# Reading a nanobody's interface with a DUF190 protein, one substitution at a time

The starting design was a 120-residue nanobody (VHH) modelled against a DUF190 domain-containing protein. All structures and binding effects described here are model predictions, and experiments might show something different.

Target sequence: METAFSITVTLNLKHKKLPYGKFSLGRDKVSSMEIFSMLKGRGGSEHSCSIQMDLTQEITGLPVPIGMIHCSLEELKENVSVISREIFRIAQLEEGEIIPLK

Starting nanobody: QVQLQESGGGLVQPGGSLRLSCAASGFAFSDNNMYWVRQAPEKGLEWVSTIIASNGDKYYKDSVKGRFTVSRDNAKNTLYLQMNSLKPEDAAQYYCAAVIEIDGRLRLYRGQGTQVTVSS

The predicted pose of the binder on its target:
């Protein structure tokens, strides 16, 4: 696939960004944007220690963020649950048992 | 046909400012997110900024946040990047870019770029 969507999770520490995780969402923009819209957080705020979640569009190896939120640890726990549920729902509804997203 | 043409680069001292422009044609400019990307010598392309078409939201690479401002003028089909407090690490070829769907496929388009050089 030449185009893919993902949600990346980064911890913004005082002196560095620590990549924490990445959720592959597949190539469907509409469903990827719907999942991202369900996540709890707030837009662009400056913090030395915060959790950043980006909706990223990757074209031929160039990742470009198209959505960004910042959230608390409790919100991250809820958001991961939402992402996991939605990925499995889409995979189960489209092709039965759990299979890779398209 | 999609065309993107960057301008406004040049040589500045550290702490200086430049304003880049990108003239766009051949696609529905006002409907498309626009991006600034850059490439330093012997490095790959690096994302710098996004401006979202639908709501005007702006995102920046952390190292330029607070110093760079992206903007667009939909009436002129032009994208801008105001670069303040330039540092040597900002020196690069700067490209404007769009991701456009043609024949059911998303494709990345960029211009020829404009060179930004920061030296004492």
């Amino acid at each position: 696939m030449e185009t893919a969507f993902s949600i990346t999770v980064t911890l913004n520490l005082k002196h560095k960004k620590l990549p924490y995780g990445k959720f592959s969402l597949g190539r469907d923009k509409v469903s990827s944007m719907e999942i991202f819209s369900m996540l709890k957080g707030r837009g662009g705020s400056e913090h030395s220690c915060s959790i950043q979640m980006d909706l990223t569009q990757e074209i031929t190896g160039l990742p470009v963020p198209i959505g960004m939120i910042h959230c608390s640890l409790e919100e991250l726990k809820e958001n991961v649950s939402v992402i996991s549920r939605e990925i499995f729902r889409i995979a189960q509804l489209e092709e039965g048992e759990i299979i890779p997203l398209k | 046909q999609v065309q993107l043409q960057e301008s406004g680069g040049g040589l500045v001292q550290p702490g200086g400012s430049l304003r880049l422009s990108c003239a766009a044609s051949g696609f529905a400019f006002s409907d498309n997110n626009m991006y600034w990307v850059r490439q330093a010598p012997e490095k790959g392309l690096e994302w710098v900024s996004t401006i979202i078409a639908s709501n005007g939201d702006k995102y920046y690479k952390d190292s330029v946040k607070g110093r760079f401002t992206v903007s667009r003028d939909n009436a002129k089909n032009t994208l801008y990047l105001q670069m303040n407090s330039l540092k040597p690490e900002d020196a690069a070829q700067y490209y404007c870019a769009a991701v456009i769907e043609i024949d059911g496929r998303l494709r990345l388009y960029r211009g020829q770029g404009t060179q930004v050089t920061v030296s004492s």

Residues are numbered sequentially along each chain, without an antibody numbering scheme.

The nanobody sat against a largely hydrophobic target strand running from Leu62 to Met68. Its framework residues Leu45 and Trp47, Tyr35 of CDR1, and Ile52 and Tyr59 of CDR2 lined this strand, while its Thr50 hydrogen bonded to the backbone of target Pro65. In CDR3, Val99 and Leu108 rested on target Ile59, and Leu106 met target Thr3 and Phe5. Framework Asp62 formed a salt bridge with target Lys17.

Each variant was made from the best design up to that point, called the working design, and compared with it.

## 1. R105E

Judged against the starting design, R105E improved predicted binding. Neither the old arginine nor the new glutamate at this CDR3 position held a steady contact with the target. Elsewhere, binder Tyr59 gained a hydrogen bond to the backbone of target Met68, and binder Lys65 came close to the similarly charged target Lys17.

The charge reversal may have acted indirectly, through loop shape or longer-range electrostatics. R105E was carried forward.

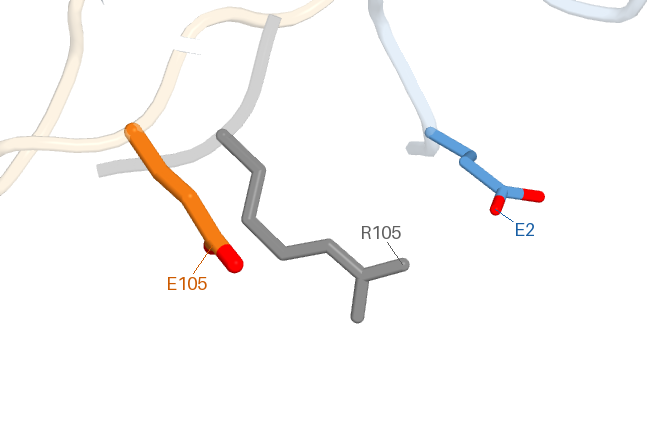
R105E beside target Glu2, with the old side chain in gray, the new one in orange and the target in blue. Dashes in these pictures mark polar contacts in a single prediction; the text follows the consensus of the predictions, so the two can differ.

## 2. Y35R

Given Y35R, the model expected much weaker binding than for the working design. The tyrosine in CDR1 had lain against target Val64 and Ile66, and with arginine the nanobody could not be placed reliably. Those two hydrocarbon side chains suit an aromatic ring but offer nothing to offset a buried charge, which probably explained the loss. Tyr35 stayed.

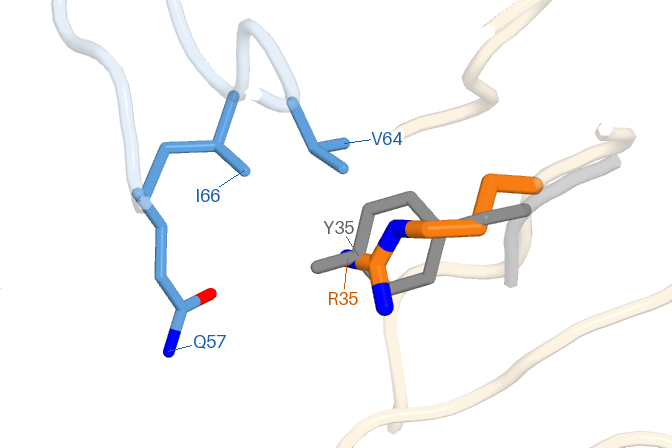
Y35R with target Gln57, Val64 and Ile66.

## 3. T50V

T50V was predicted to be detrimental relative to the working design. Threonine at this CDR2 position had hydrogen bonded to the backbone of target Pro65, whereas valine only grazed that residue. Binder Tyr59 also lost its packing against target Ile66.

Valine is nearly the same shape as threonine, with a methyl in place of the hydroxyl, so the missing hydrogen bond was the likeliest cause. The substitution was dropped.

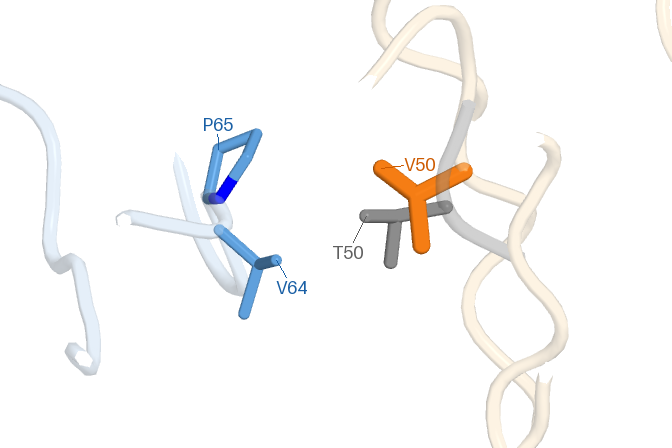
T50V with target Val64 and Pro65.

## 4. L108F

In predicted binding, L108F roughly matched the working design. The CDR3 leucine had been touching target Met1 and Ile59, and phenylalanine kept only Ile59. Either hydrophobic side chain seemed able to cover that isoleucine, with no evident gain from the ring, so Leu108 remained.

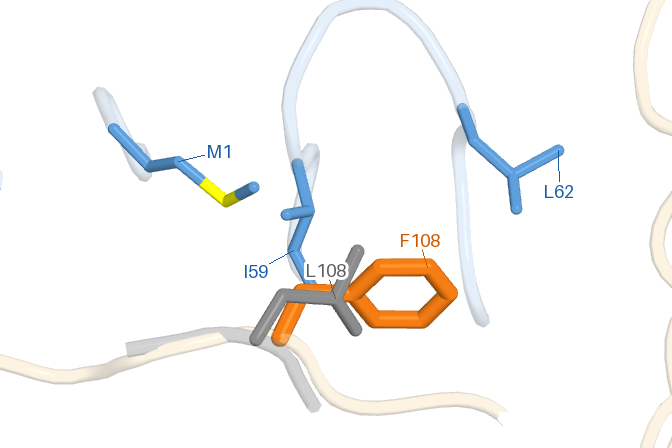
L108F with target Met1, Ile59 and Leu62.

## 5. Y59F

With Y59F, binding dropped sharply, according to the model. The CDR2 tyrosine had stretched across target Ile66, Gly67 and Met68 and hydrogen bonded to the Met68 backbone. The phenylalanine variant had no dependable binding position.

Since phenylalanine keeps the ring and lacks only the hydroxyl, that small polar group appeared to help fix the nanobody on the strand. Tyr59 was retained.

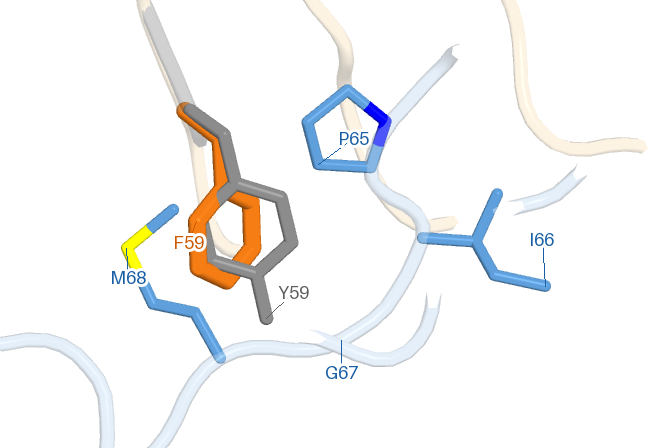
Y59F laid onto the working design's pose, with target Pro65, Ile66, Gly67 and Met68.

## 6. T50Q

Compared with the working design, T50Q greatly diminished computed binding. Where threonine had bonded to the backbone of target Pro65, glutamine left the model unsure how the proteins fitted together. Glutamine can form hydrogen bonds too, but its polar group lies farther from the main chain, so this site probably required short reach as well as polarity. Thr50 stayed.

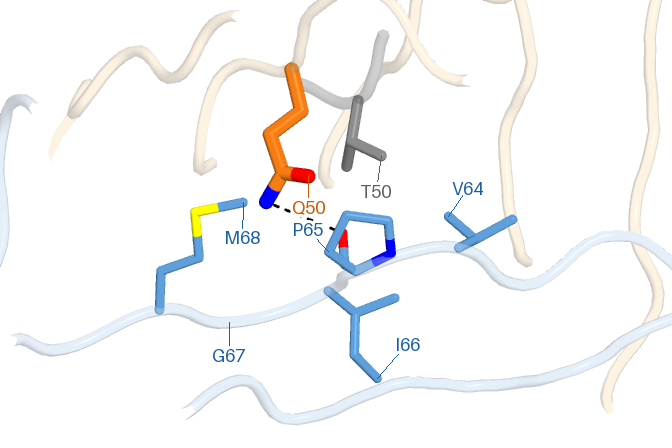
T50Q with the target stretch from Val64 to Met68.

## 7. I102E

For I102E, the model expected improved binding. This CDR3 position had no lasting contact with the target before or after the change, so the contacts did not explain the gain. Glutamate generally suits a water-exposed position better than isoleucine, though that is only a possible reason here. I102E joined R105E in the working design.

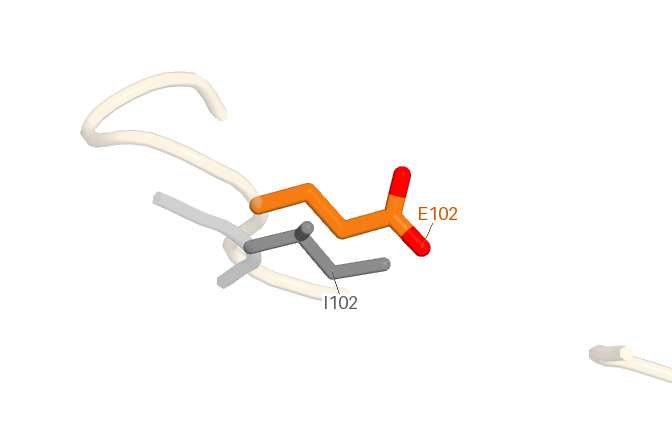
I102E, with no target residue close enough to be drawn.

## 8. T50F

T50F was predicted to be strongly detrimental relative to the working design. Phenylalanine leaned on target Pro65 without threonine's backbone hydrogen bond, and the nanobody shifted. Binder Tyr35 and Ile52 lost their packing against target Ile66, and binder Trp47 came away from target Val64.

New contacts did form: binder Tyr35 hydrogen bonded to the Pro65 backbone, while target Lys29 gained a salt bridge with binder Glu101 and packing from binder Leu106. They apparently could not make up for a bulky ring disturbing the fit along the strand, and the variant was set aside.

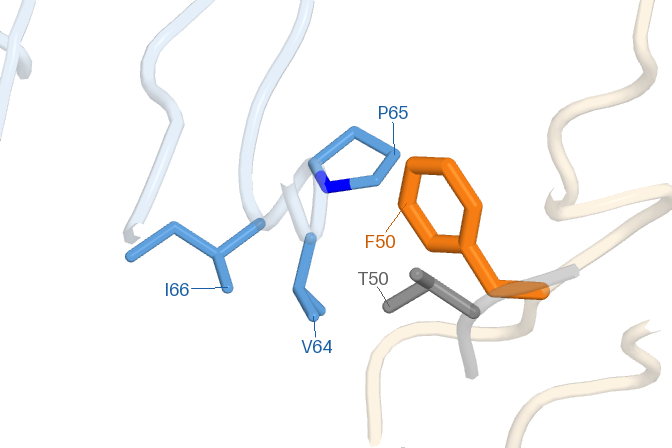
T50F with target Val64, Pro65 and Ile66.

## 9. N33I

N33I fell far short of the working design in predicted binding. The CDR1 asparagine had only brushed target Ile66. Isoleucine instead settled against target Phe23, with the nanobody in a different pose.

An added hydrophobic group may have favored a competing arrangement, or asparagine may have supported the loop's shape. Either way, a light contact did not mean the position was free to change. Asn33 was kept.

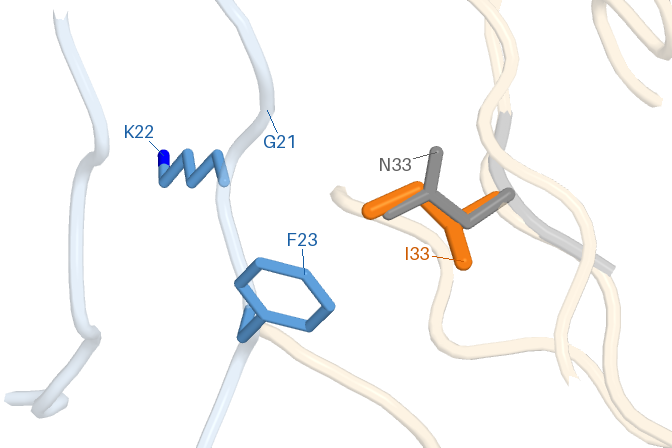
N33I with target Gly21, Lys22 and Phe23, the earlier binder laid onto the variant's pose.

## 10. L106F

With L106F, modelled binding rose. In the working design, this CDR3 leucine packed only against target Phe5, whereas phenylalanine reached target Thr3, Phe5 and Lys29. A broad, flat ring can lie against both another aromatic ring and the hydrocarbon part of a lysine, so it plausibly filled this patch more completely. L106F was carried forward with the two glutamates.

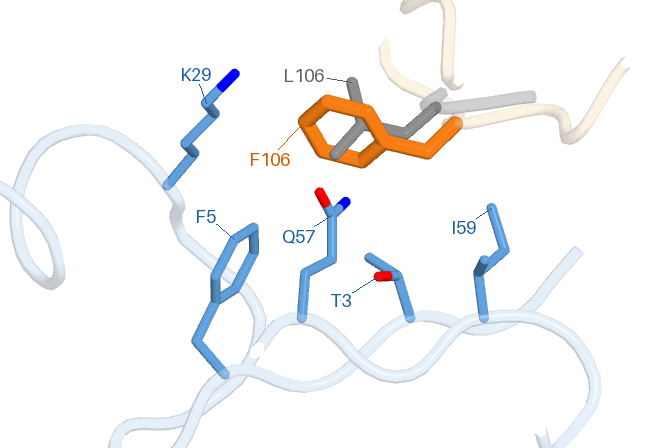
L106F with target Thr3, Phe5, Lys29, Gln57 and Ile59.

## 11. I52Y

Judged against the working design, I52Y gave much poorer predicted binding. The CDR2 isoleucine had nestled against target Ile66, and no convincing complex emerged with tyrosine. The long, rigid ring may not have fitted a space suited to a compact, branched side chain. Ile52 remained.

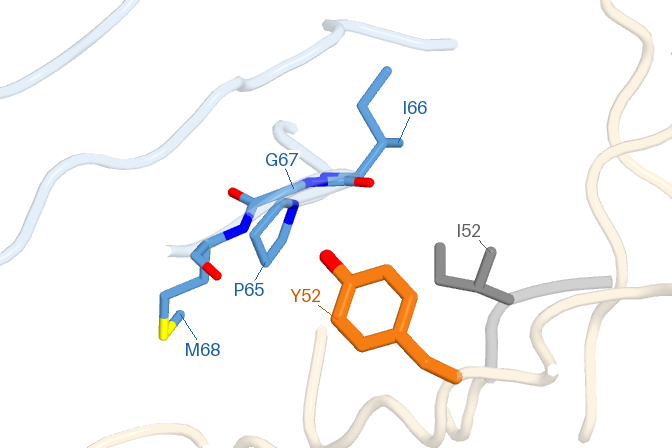
I52Y with target Pro65, Ile66, Gly67 and Met68.

## 12. R107G

Given R107G, the model expected essentially unaltered binding. Arginine at this CDR3 position had made only glancing contact with target Ile59, and glycine was similarly peripheral to target Met1 and Ile59. Next door, binder Leu108 gained packing against target Leu62.

Removing the whole side chain made little difference, suggesting that it contributed little on balance. The working design kept Arg107.

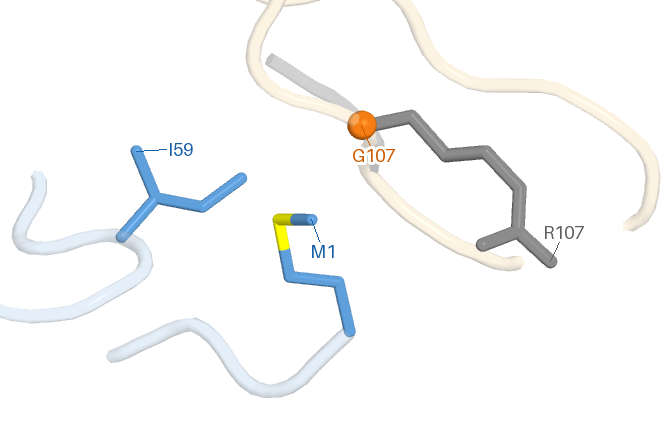
R107G with target Met1 and Ile59.

## 13. I52E

I52E was expected to be highly detrimental relative to the working design. It replaced a hydrophobic partner of target Ile66 with a carboxylate, and the nanobody's placement became uncertain. Unlike the glutamates at binder positions 102 and 105, this one would have faced a nonpolar surface, probably giving up water without gaining a charged partner. It was not kept.

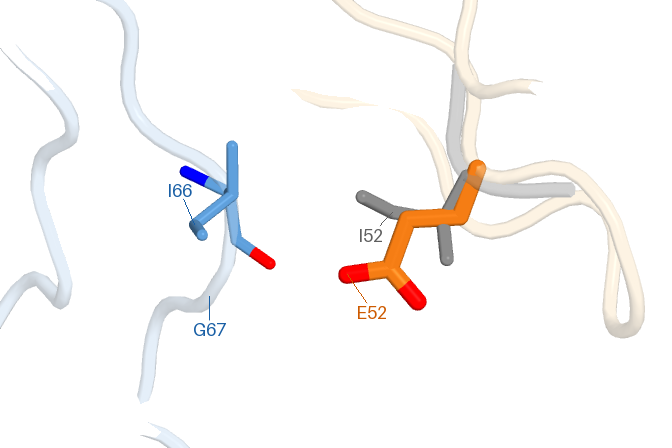
I52E laid onto the working design's pose, with target Ile66 and Gly67.

## 14. I52W

In the predictions, I52W underperformed the working design by a wide margin. With tryptophan in place of the isoleucine against target Ile66, the model again found no trustworthy arrangement. Hydrophobic character alone was apparently insufficient. Taken with tyrosine and glutamate, this result suggested a need for a side chain both nonpolar and compact, and Ile52 stayed.

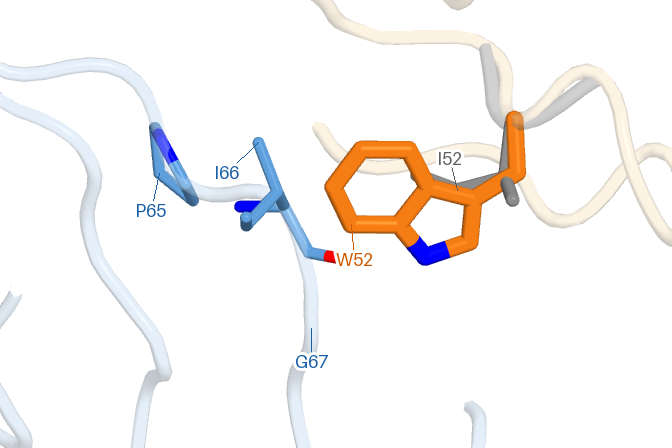
I52W laid onto the working design's pose, with target Pro65, Ile66 and Gly67.

## 15. Y59Q

With Y59Q, binding fell steeply in the model. By this stage the binder's tyrosine spanned target Pro65 through Met68 and still bonded to the Met68 backbone. Glutamine kept contact with Gly67 and Met68 but lost the rest, including the hydrogen bond. Binder Leu108 also lost its packing against target Ile59.

A flexible amide seemed a poor stand-in for a hydroxyl held in place by a ring. Tyr59 was retained.

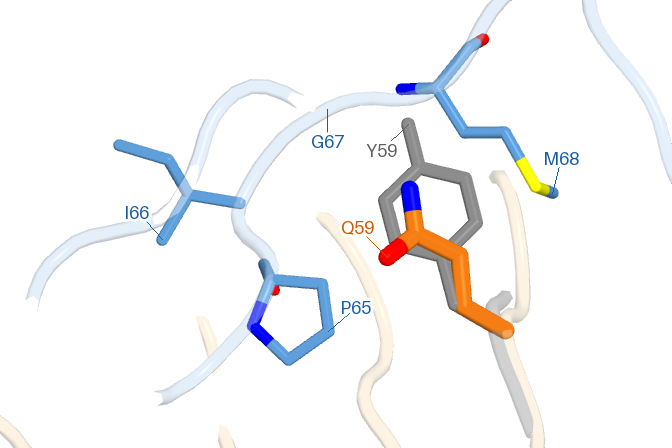
Y59Q with target Pro65, Ile66, Gly67 and Met68.

## 16. Y59P

Against the working design, Y59P greatly reduced predicted binding. Proline touched only target Pro65, giving up the packing along Ile66, Gly67 and Met68 as well as the hydrogen bond. It has neither tyrosine's reach nor its hydroxyl, and it may also have strained the binder's backbone. The working design was unchanged.

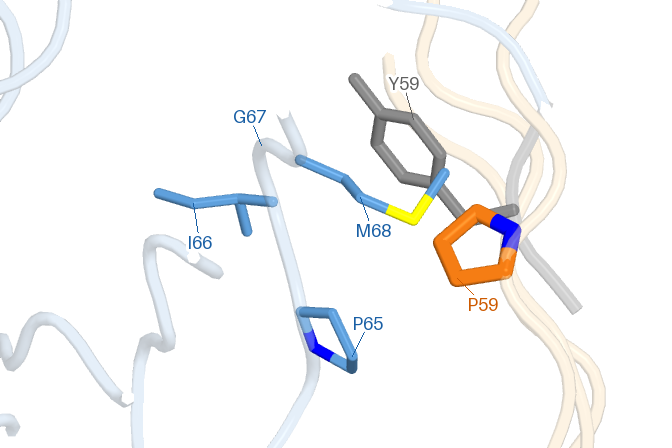
Y59P with the target stretch from Pro65 to Met68.

## 17. L108W

For L108W, the model expected far weaker binding. Leucine had rested on target Ile59, but tryptophan met target Phe88, Ala91 and Leu101 in a shifted pose. Binder Trp47 lost target Val64, and binder Phe106 lost target Thr3.

Because phenylalanine had been tolerated here, tryptophan's larger double ring probably exceeded the room available beside Ile59. Leu108 stayed.

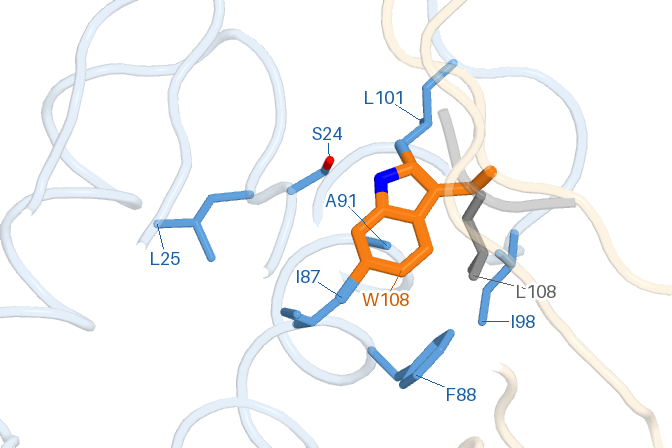
L108W with target residues including Phe88, Ala91 and Leu101, the earlier binder laid onto the variant's pose.

## The resulting design

The best design overall was I102E/R105E/L106F. Its predicted binding was far better than that of the starting nanobody, and its interface was modelled with confidence.

Final nanobody: QVQLQESGGGLVQPGGSLRLSCAASGFAFSDNNMYWVRQAPEKGLEWVSTIIASNGDKYYKDSVKGRFTVSRDNAKNTLYLQMNSLKPEDAAQYYCAAVIEEDGEFRLYRGQGTQVTVSS

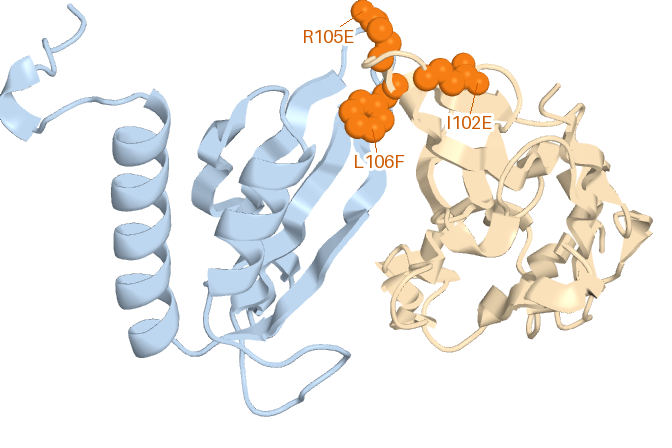
The whole final complex, with the target in pale blue, the binder in pale orange and the I102E/R105E/L106F side chains as orange spheres.

## What this target wants from a binder

The predictions favored a close hydrophobic fit along target Val64 to Met68, secured by hydrogen bonds to that strand's backbone. On the binder, this meant aromatic Tyr35 and Trp47, a compact nonpolar Ile52, a short hydroxyl-bearing Thr50 for target Pro65, and both the ring and the hydroxyl of Tyr59 for target Met68. Binder Asp62 paired with target Lys17 and binder Val99 covered target Ile59, although these two, like Trp47, were never varied.

In CDR3, the model preferred phenylalanine to leucine at position 106, facing target Thr3, Phe5 and Lys29, and accepted either at 108, against target Ile59. It also favored glutamate at binder positions 102 and 105, away from direct contact, for reasons that remained unclear.

The predictions argued against charge at binder positions 35 and 52, large rings at 50 and 52, tryptophan at 108, isoleucine at 33, and losing the hydroxyl at 50 or 59. They favored keeping the strand-facing residues of CDR1 and CDR2 intact while adjusting packing and charge in CDR3.